Client: Which surface of this bacterial four-helix bundle protein does my 70-residue minibinder cover?
Target: MPGQALEKRTKAFAVRVIRFVESLSLSRAMESVRVQLIRAATSIGANYREANRAESKKDFLHKVSIVGKEASETFYWLELMDALGLGDSAERMALIQECNESVAIFTRIGRTLKTRLSRSRSRLGLGRGRRKERSSDRGTQTQP
Starting binder: MTEREYWSALSEFFYALESLKVGRMTPAEFREYQQTQSFQDLYADYLVDGDDELAEGLREAEAILEAADQ

The predicted pose of the binder on its target:
């Protein structure tokens, strides 16, 4: 199932990041970078699973927006690791690429949903309420 | 299409599109995905109420598929 595929992929990414970080000999000064990278990377999958349980369009968009933010933060921490030359170069670049793909996927999901939600609300734009249109606000009986 | 069906179909599309772009999914596999109910329903919704981001994604996919036919 495609939804399961992305859940599995984000989980695999988190595991891969954890293993990468565990392979490093980091100074005590780098402890917070390690913690932040793992937190952000594991949050991608955790929040995506929560998004798939959303009860509303707005809730799904909110959760997916969080996923995108966590992916972007993870990307930053990996770039920092890259600037410091930490760990195996091939694995580090593979993680950066995977993270960039996650950012692309979740950003585009979010943009599409944001536009769709904004379109629903634009009926209230500057002419809010005055362009009454398909006015279903009349308490019309829903029975046949 | 329910809202949940729409979110799922949209997520599947951008997952498939990114996979196609980076070579994790072949053009043949992407064309198979295009035959799924998920894609067909998303495309039908797009024709009625699509937006620029989804339109751009569809154009990106077609460009890659077209290039592969050459």
């Amino acid at each position: 199932m495609p939804g399961q595929a992305l859940e599995k992929r984000t989980k695999a990414f988190a595991v891969r990041v954890i293993r990468f970080v565990e392979s490093l000999s980091l100074s005590r000064a780098m402890e917070s970078v390690r913690v932040q990278l793992i937190r952000a990377a594991t949050s991608i999958g955790a929040n995506y699973r929560e998004a798939n349980r959303a009860e509303s369009k707005k809730d799904f968009l909110h959760k997916v927006s969080i996923v995108g933010k966590e992916a972007s933060e993870t990307f930053y921490w990996l770039e920092l690791m890259d600037a410091l030359g930490l760990g195996d170069s091939a694995e580090r670049m593979a993680l950066i690429q995977e993270c960039n793909e996650s950012v692309a996927i979740f950003t585009r999901i979010g943009r599409t949903l944001k536009t769709r939600l904004s379109r629903s609300r634009s009926r209230l734009g500057l002419g809010r309420g005055r362009r009454k249109e398909r006015s279903s606000d009349r308490g019309t009986q829903t029975q046949p | 299409m329910t809202e949940r069906e729409y979110w799922s179909a949209l997520s599947e599309f951008f997952y498939a599109l990114e996979s196609l772009k980076v070579g994790r999914m072949t053009p043949a596999e992407f064309r198979e995905y295009q035959q799924t109910q998920s894609f067909q329903d998303l495309y039908a919704d797009y024709l009625v109420d699509g937006d620029d981001e989804l339109a751009e994604g569809l154009r990106e996919a077609e460009a890659i598929l077209e290039a592969a036919d050459q």

Consultant: Mostly a helical face where the target's F60, I105, I109 and L113 lie among charged residues, including R9, K57, E101, R108 and R116. Binder helix 1 runs along it, with helices 3 and 4 contributing acidic side chains. All structures and binding effects here are predictions, not measurements, and may be mistaken.

Client: What does W7Q do in the binder?

Consultant: It is predicted to be harmful. W7, in helix 1, rests against the target's A54, S56, K57 and F60. Glutamine reaches only F60, suggesting that this site needs a broad, nonpolar side chain.

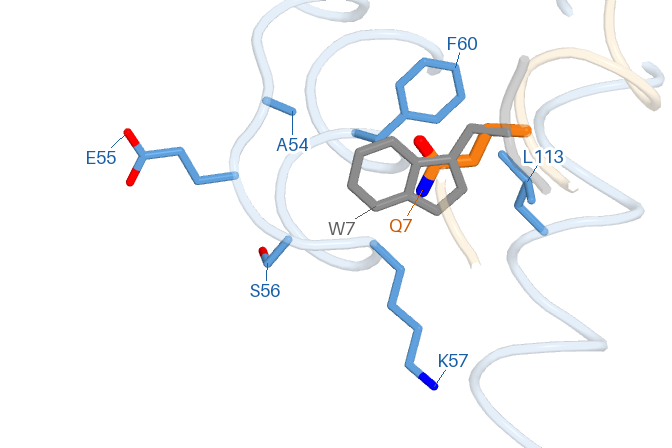
W7Q near the target's A54, S56, K57 and F60, with the old side chain gray, the new one orange and target residues blue. Here and below, any dashes link polar atoms that lie close in one sampled model; the text follows the consensus of the predictions, so the two can differ.

Client: And L10P, a turn further along?

Consultant: That mutant ranks worse than the start. Leucine nestles against the target's I109, T112 and L113, while proline keeps only L113. Proline also lacks the amide hydrogen a helix needs, so distortion may add to the cost.

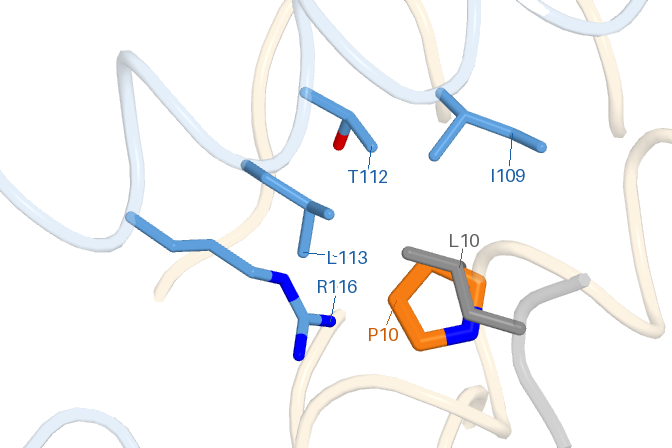
L10P beside the target's I109, T112 and L113.

Client: How does W7F fare?

Consultant: It is computed to be favorable and becomes the current lead. Phenylalanine touches the same target residues as tryptophan. Nearby, binder E3 gains a hydrogen bond to the target's K57 backbone, and binder Y6 gains one to R116. Perhaps the smaller ring lets the helix settle while preserving the aromatic packing that glutamine cannot supply.

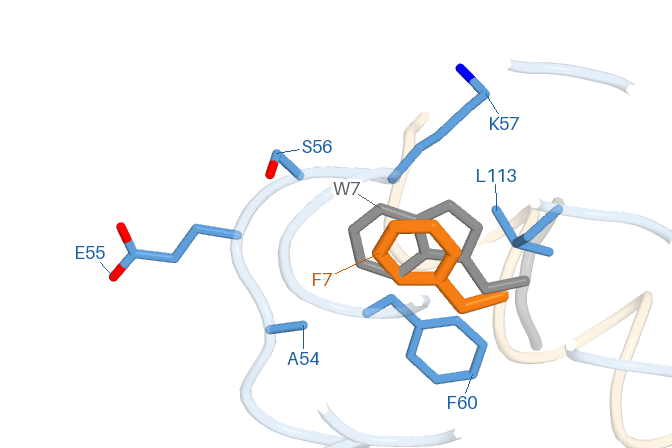
W7F with the target's A54, S56, K57 and F60.

Client: What about E3Q, at the start of helix 1?

Consultant: It is predicted to be harmless, with no gain either, so the lead stands. Glutamine keeps the hydrogen bond to the target's K57 backbone but gives up the salt bridge and packing with that lysine. The charge pair seems dispensable.

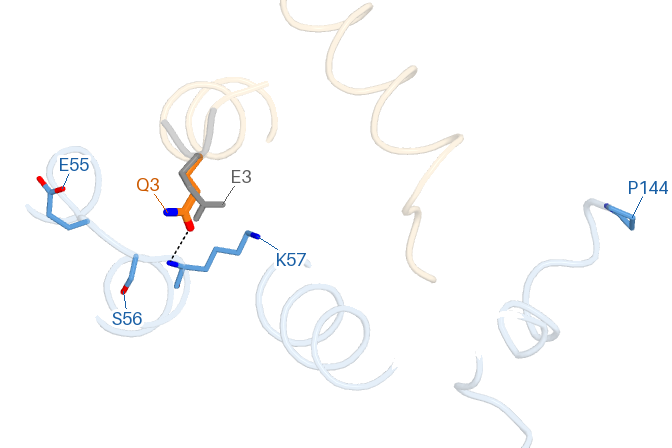
E3Q next to the target's K57.

Client: Suppose I combine F7Y+L10N.

Consultant: The pair is far inferior by the score. Tyrosine hydrogen-bonds to the target's K57 backbone but leaves A54 and S56, while asparagine holds T112 and loses L113. Both add polarity where nonpolar groups sat, a plausible cause, though their shares cannot be separated.

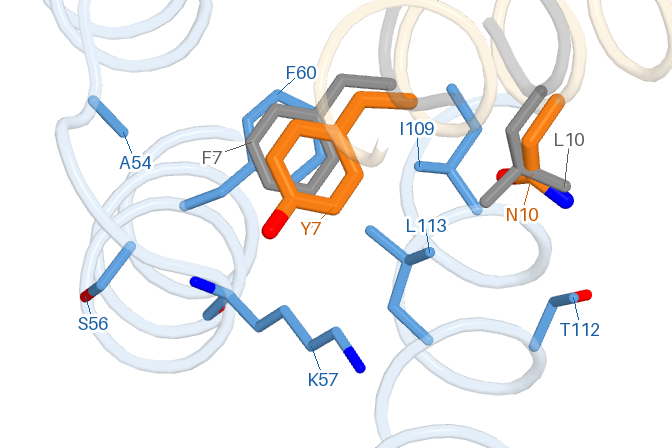
F7Y+L10N among the target's A54, S56, K57, F60, T112 and L113.

Client: Does D49E in helix 3 change anything?

Consultant: It ranks about level with the current lead and is not kept. The longer acid trades a salt bridge with the target's R119 for one with R123, and its backbone hydrogen-bonds to R119. One arginine partner appears as good as another.

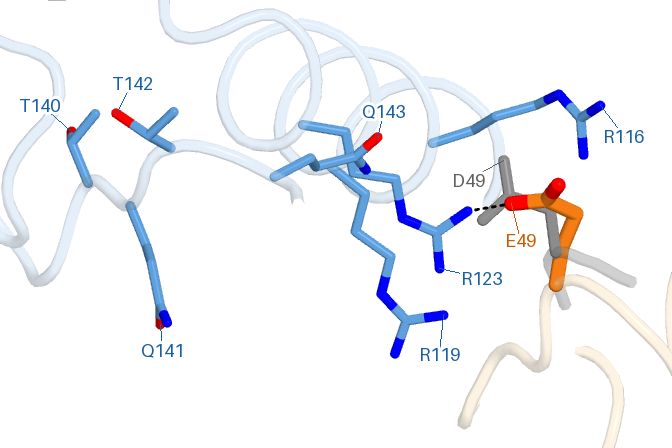
D49E near the target's R119 and R123.

Client: What happens with R24Y, in the loop after helix 1?

Consultant: This substitution is computed to be strongly unfavorable. Arginine forms salt bridges with the target's E98 and E101, whereas tyrosine merely leans on E101. Pairing with those acids probably outweighs the drawback of sitting near the target's positive R9.

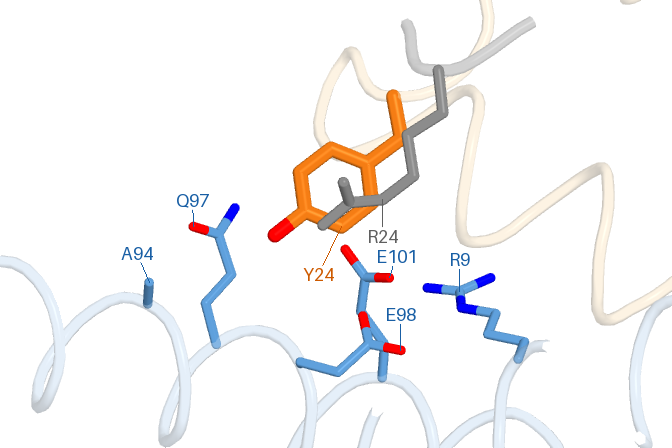
R24Y with the target's R9, E98 and E101.

Client: And L17F+E60T, in helices 1 and 4?

Consultant: Together they rank much worse. Phenylalanine lies against the target's R108, which leucine only grazes, but threonine abandons the salt bridge that binder E60 makes with that arginine. Lost charge pairing or crowding by the ring could be responsible; neither substitution is tested alone.

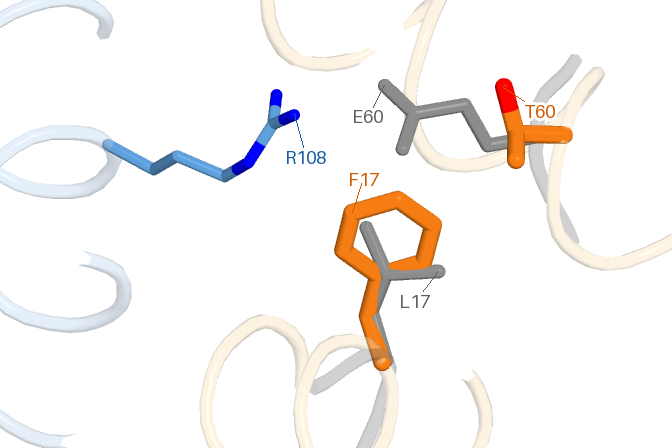
L17F+E60T around the target's R108.

Client: How about D51E, in the loop before helix 4?

Consultant: The score is essentially unchanged, so the lead stays. Aspartate touches the target's T115 and R119; glutamate touches T112, T115 and R116, forming a salt bridge with R116. That added charge pair brings no evident benefit.

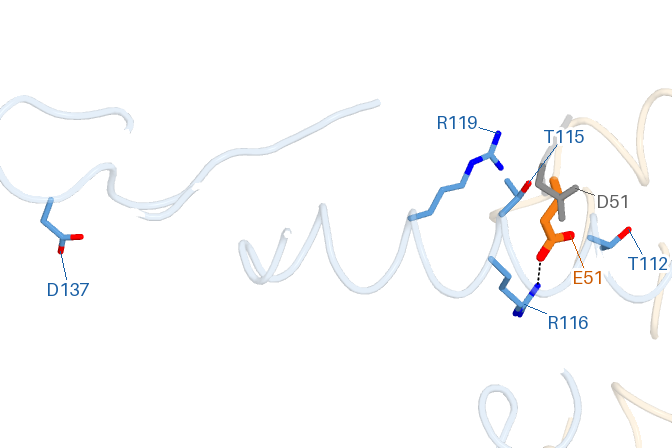
D51E beside the target's T112, T115, R116 and R119.

Client: What comes of Y6Q in helix 1?

Consultant: The mutant is inferior by the score. Tyrosine spreads across the target's K57, L113 and R116 and hydrogen-bonds to R116. Glutamine makes no lasting contact, so the ring is probably what spans this patch.

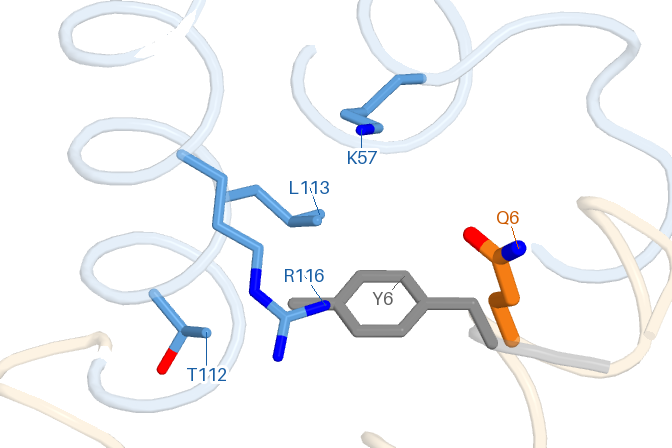
Y6Q near the target's K57, L113 and R116.

Client: And D51N?

Consultant: It is predicted to be helpful, and the current lead now carries W7F+D51N. Asparagine stays against the target's T115, lets go of R119 and hydrogen-bonds to the T112 backbone. Its amide can donate a hydrogen bond, as neither aspartate nor glutamate normally can, which may explain the gain. Binder L54 also meets T112, although Y6 loses its bond to R116.

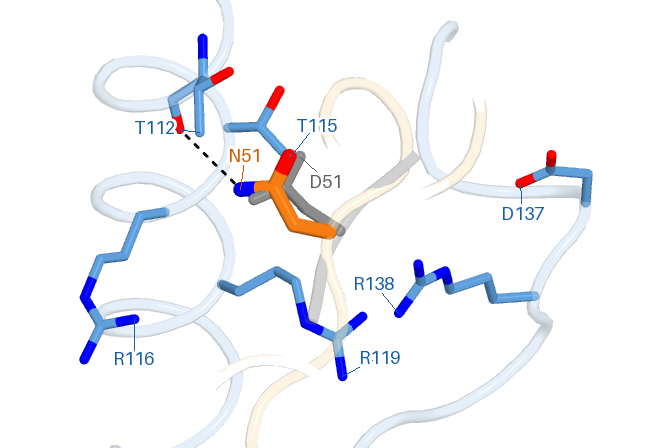
D51N with the target's T112, T115 and R119.

Client: Where does S19E, in helix 1, land?

Consultant: Its computed effect is neutral, and it is not adopted. Serine hardly reaches the target's R9, and glutamate forms a salt bridge there. However, it also approaches the target's negative E101, and binder R24 loses its bridge to E98, so the effects may cancel.

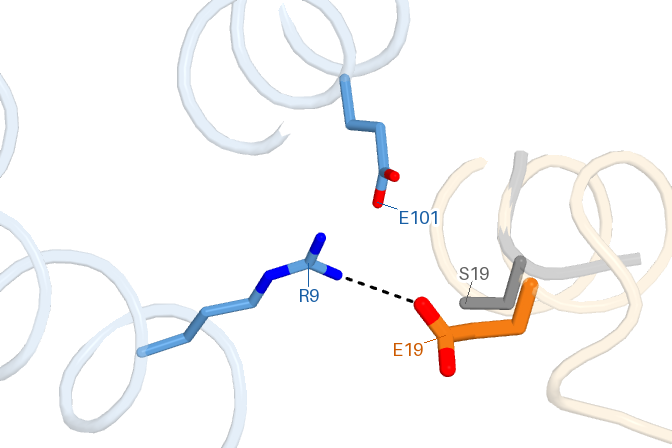
S19E near the target's R9 and E101.

Client: What about V22R, near the end of that helix?

Consultant: It ranks worse than the current lead. Both valine and arginine lie against the target's E101, and no salt bridge appears despite the opposite charges. The contacts do not explain the drop.

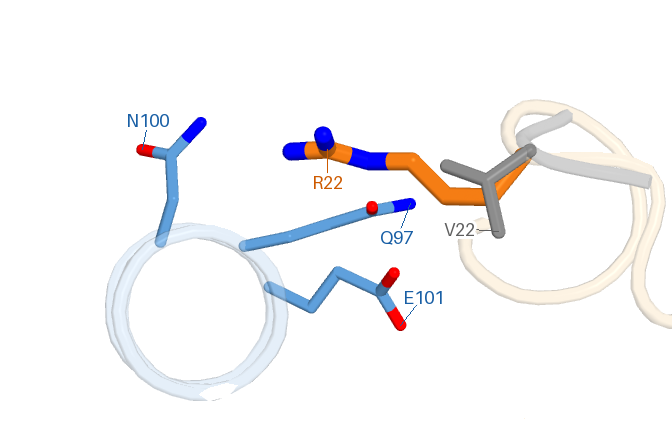
V22R beside the target's Q97 and E101.

Client: How does E3D+Y15E compare, both in helix 1?

Consultant: This mutant is superior by the score, and both substitutions join the current lead. D3 keeps the salt bridge to the target's K57 but drops the backbone hydrogen bond. Y15 lies against the target's A5, L6 and R9; E15 retains L6, reaches I105 and forms a salt bridge with R9. That pairing is an appealing explanation, but neither substitution is isolated, so the credit belongs to the pair.

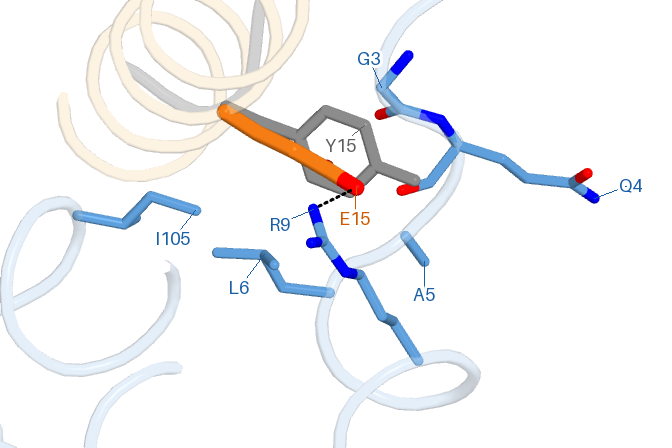
Y15E with the target's A5, L6, R9 and I105.

Client: What does Y33F do in helix 2?

Consultant: It is predicted to be harmless but no help, and is left out. Neither ring makes sustained contact with the target, so removing the hydroxyl presumably changes little at the interface.

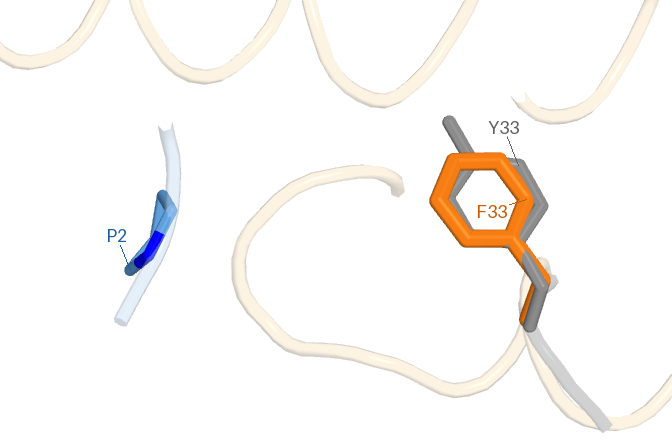
Y33F with the target's P2.

Client: And L54I in helix 4?

Consultant: It ranks about the same, leaving the lead in place. Leucine and isoleucine both rest on the target's T112, which seems to accept either nonpolar shape.

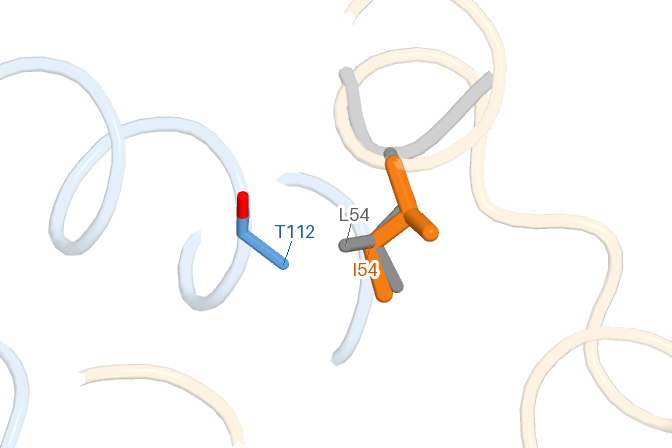
L54I next to the target's T112.

Client: Which design is best overall?

Consultant: The one carrying E3D+W7F+Y15E+D51N. It ranks far better than the start and its modelled interface is confident, though real binding remains unknown.
Final binder: MTDREYFSALSEFFEALESLKVGRMTPAEFREYQQTQSFQDLYADYLVDGNDELAEGLREAEAILEAADQ

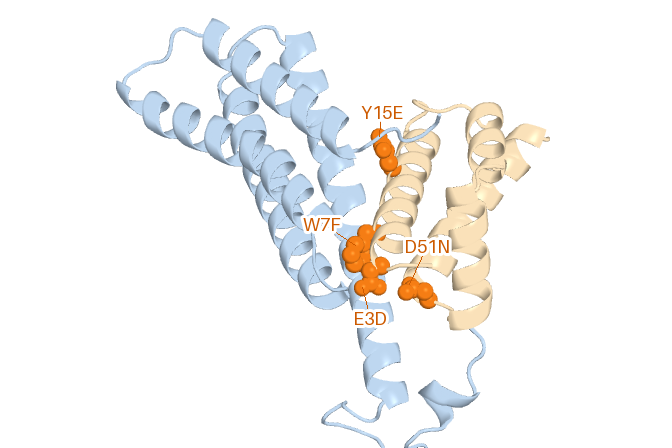
The final complex, with the target pale blue, the binder pale orange and side chains that differ from the start as orange spheres.

Client: So what does this target want from a binder?

Consultant: The predictions favor an aromatic and nonpolar core on binder helix 1. That means tyrosine at 6 across the target's K57, L113 and R116, phenylalanine at 7 against K57 and F60, and leucine at 10 against T112 and L113. Binder F14 continues this strip over R108 and I109, although it is never varied.

Around that core, they favor arginine at binder position 24 facing the target's E101, valine over arginine at 22, and asparagine at 51 bonding to the T112 backbone. Glutamate at 15, facing R9, is favored in combination with aspartate at 3. Binder acids D45 and D49 pair with the target's R116, and E53 and E60 with R108, though their individual worth is not established.

The predictions argue against glutamine at 6 or 7, proline at 10, tyrosine at 24, and the combinations F7Y+L10N and L17F+E60T. Extra salt bridges, as at binder positions 19 and 51, need not improve predicted binding, so the safer course is to preserve the core packing and judge each new charge by all its neighbors.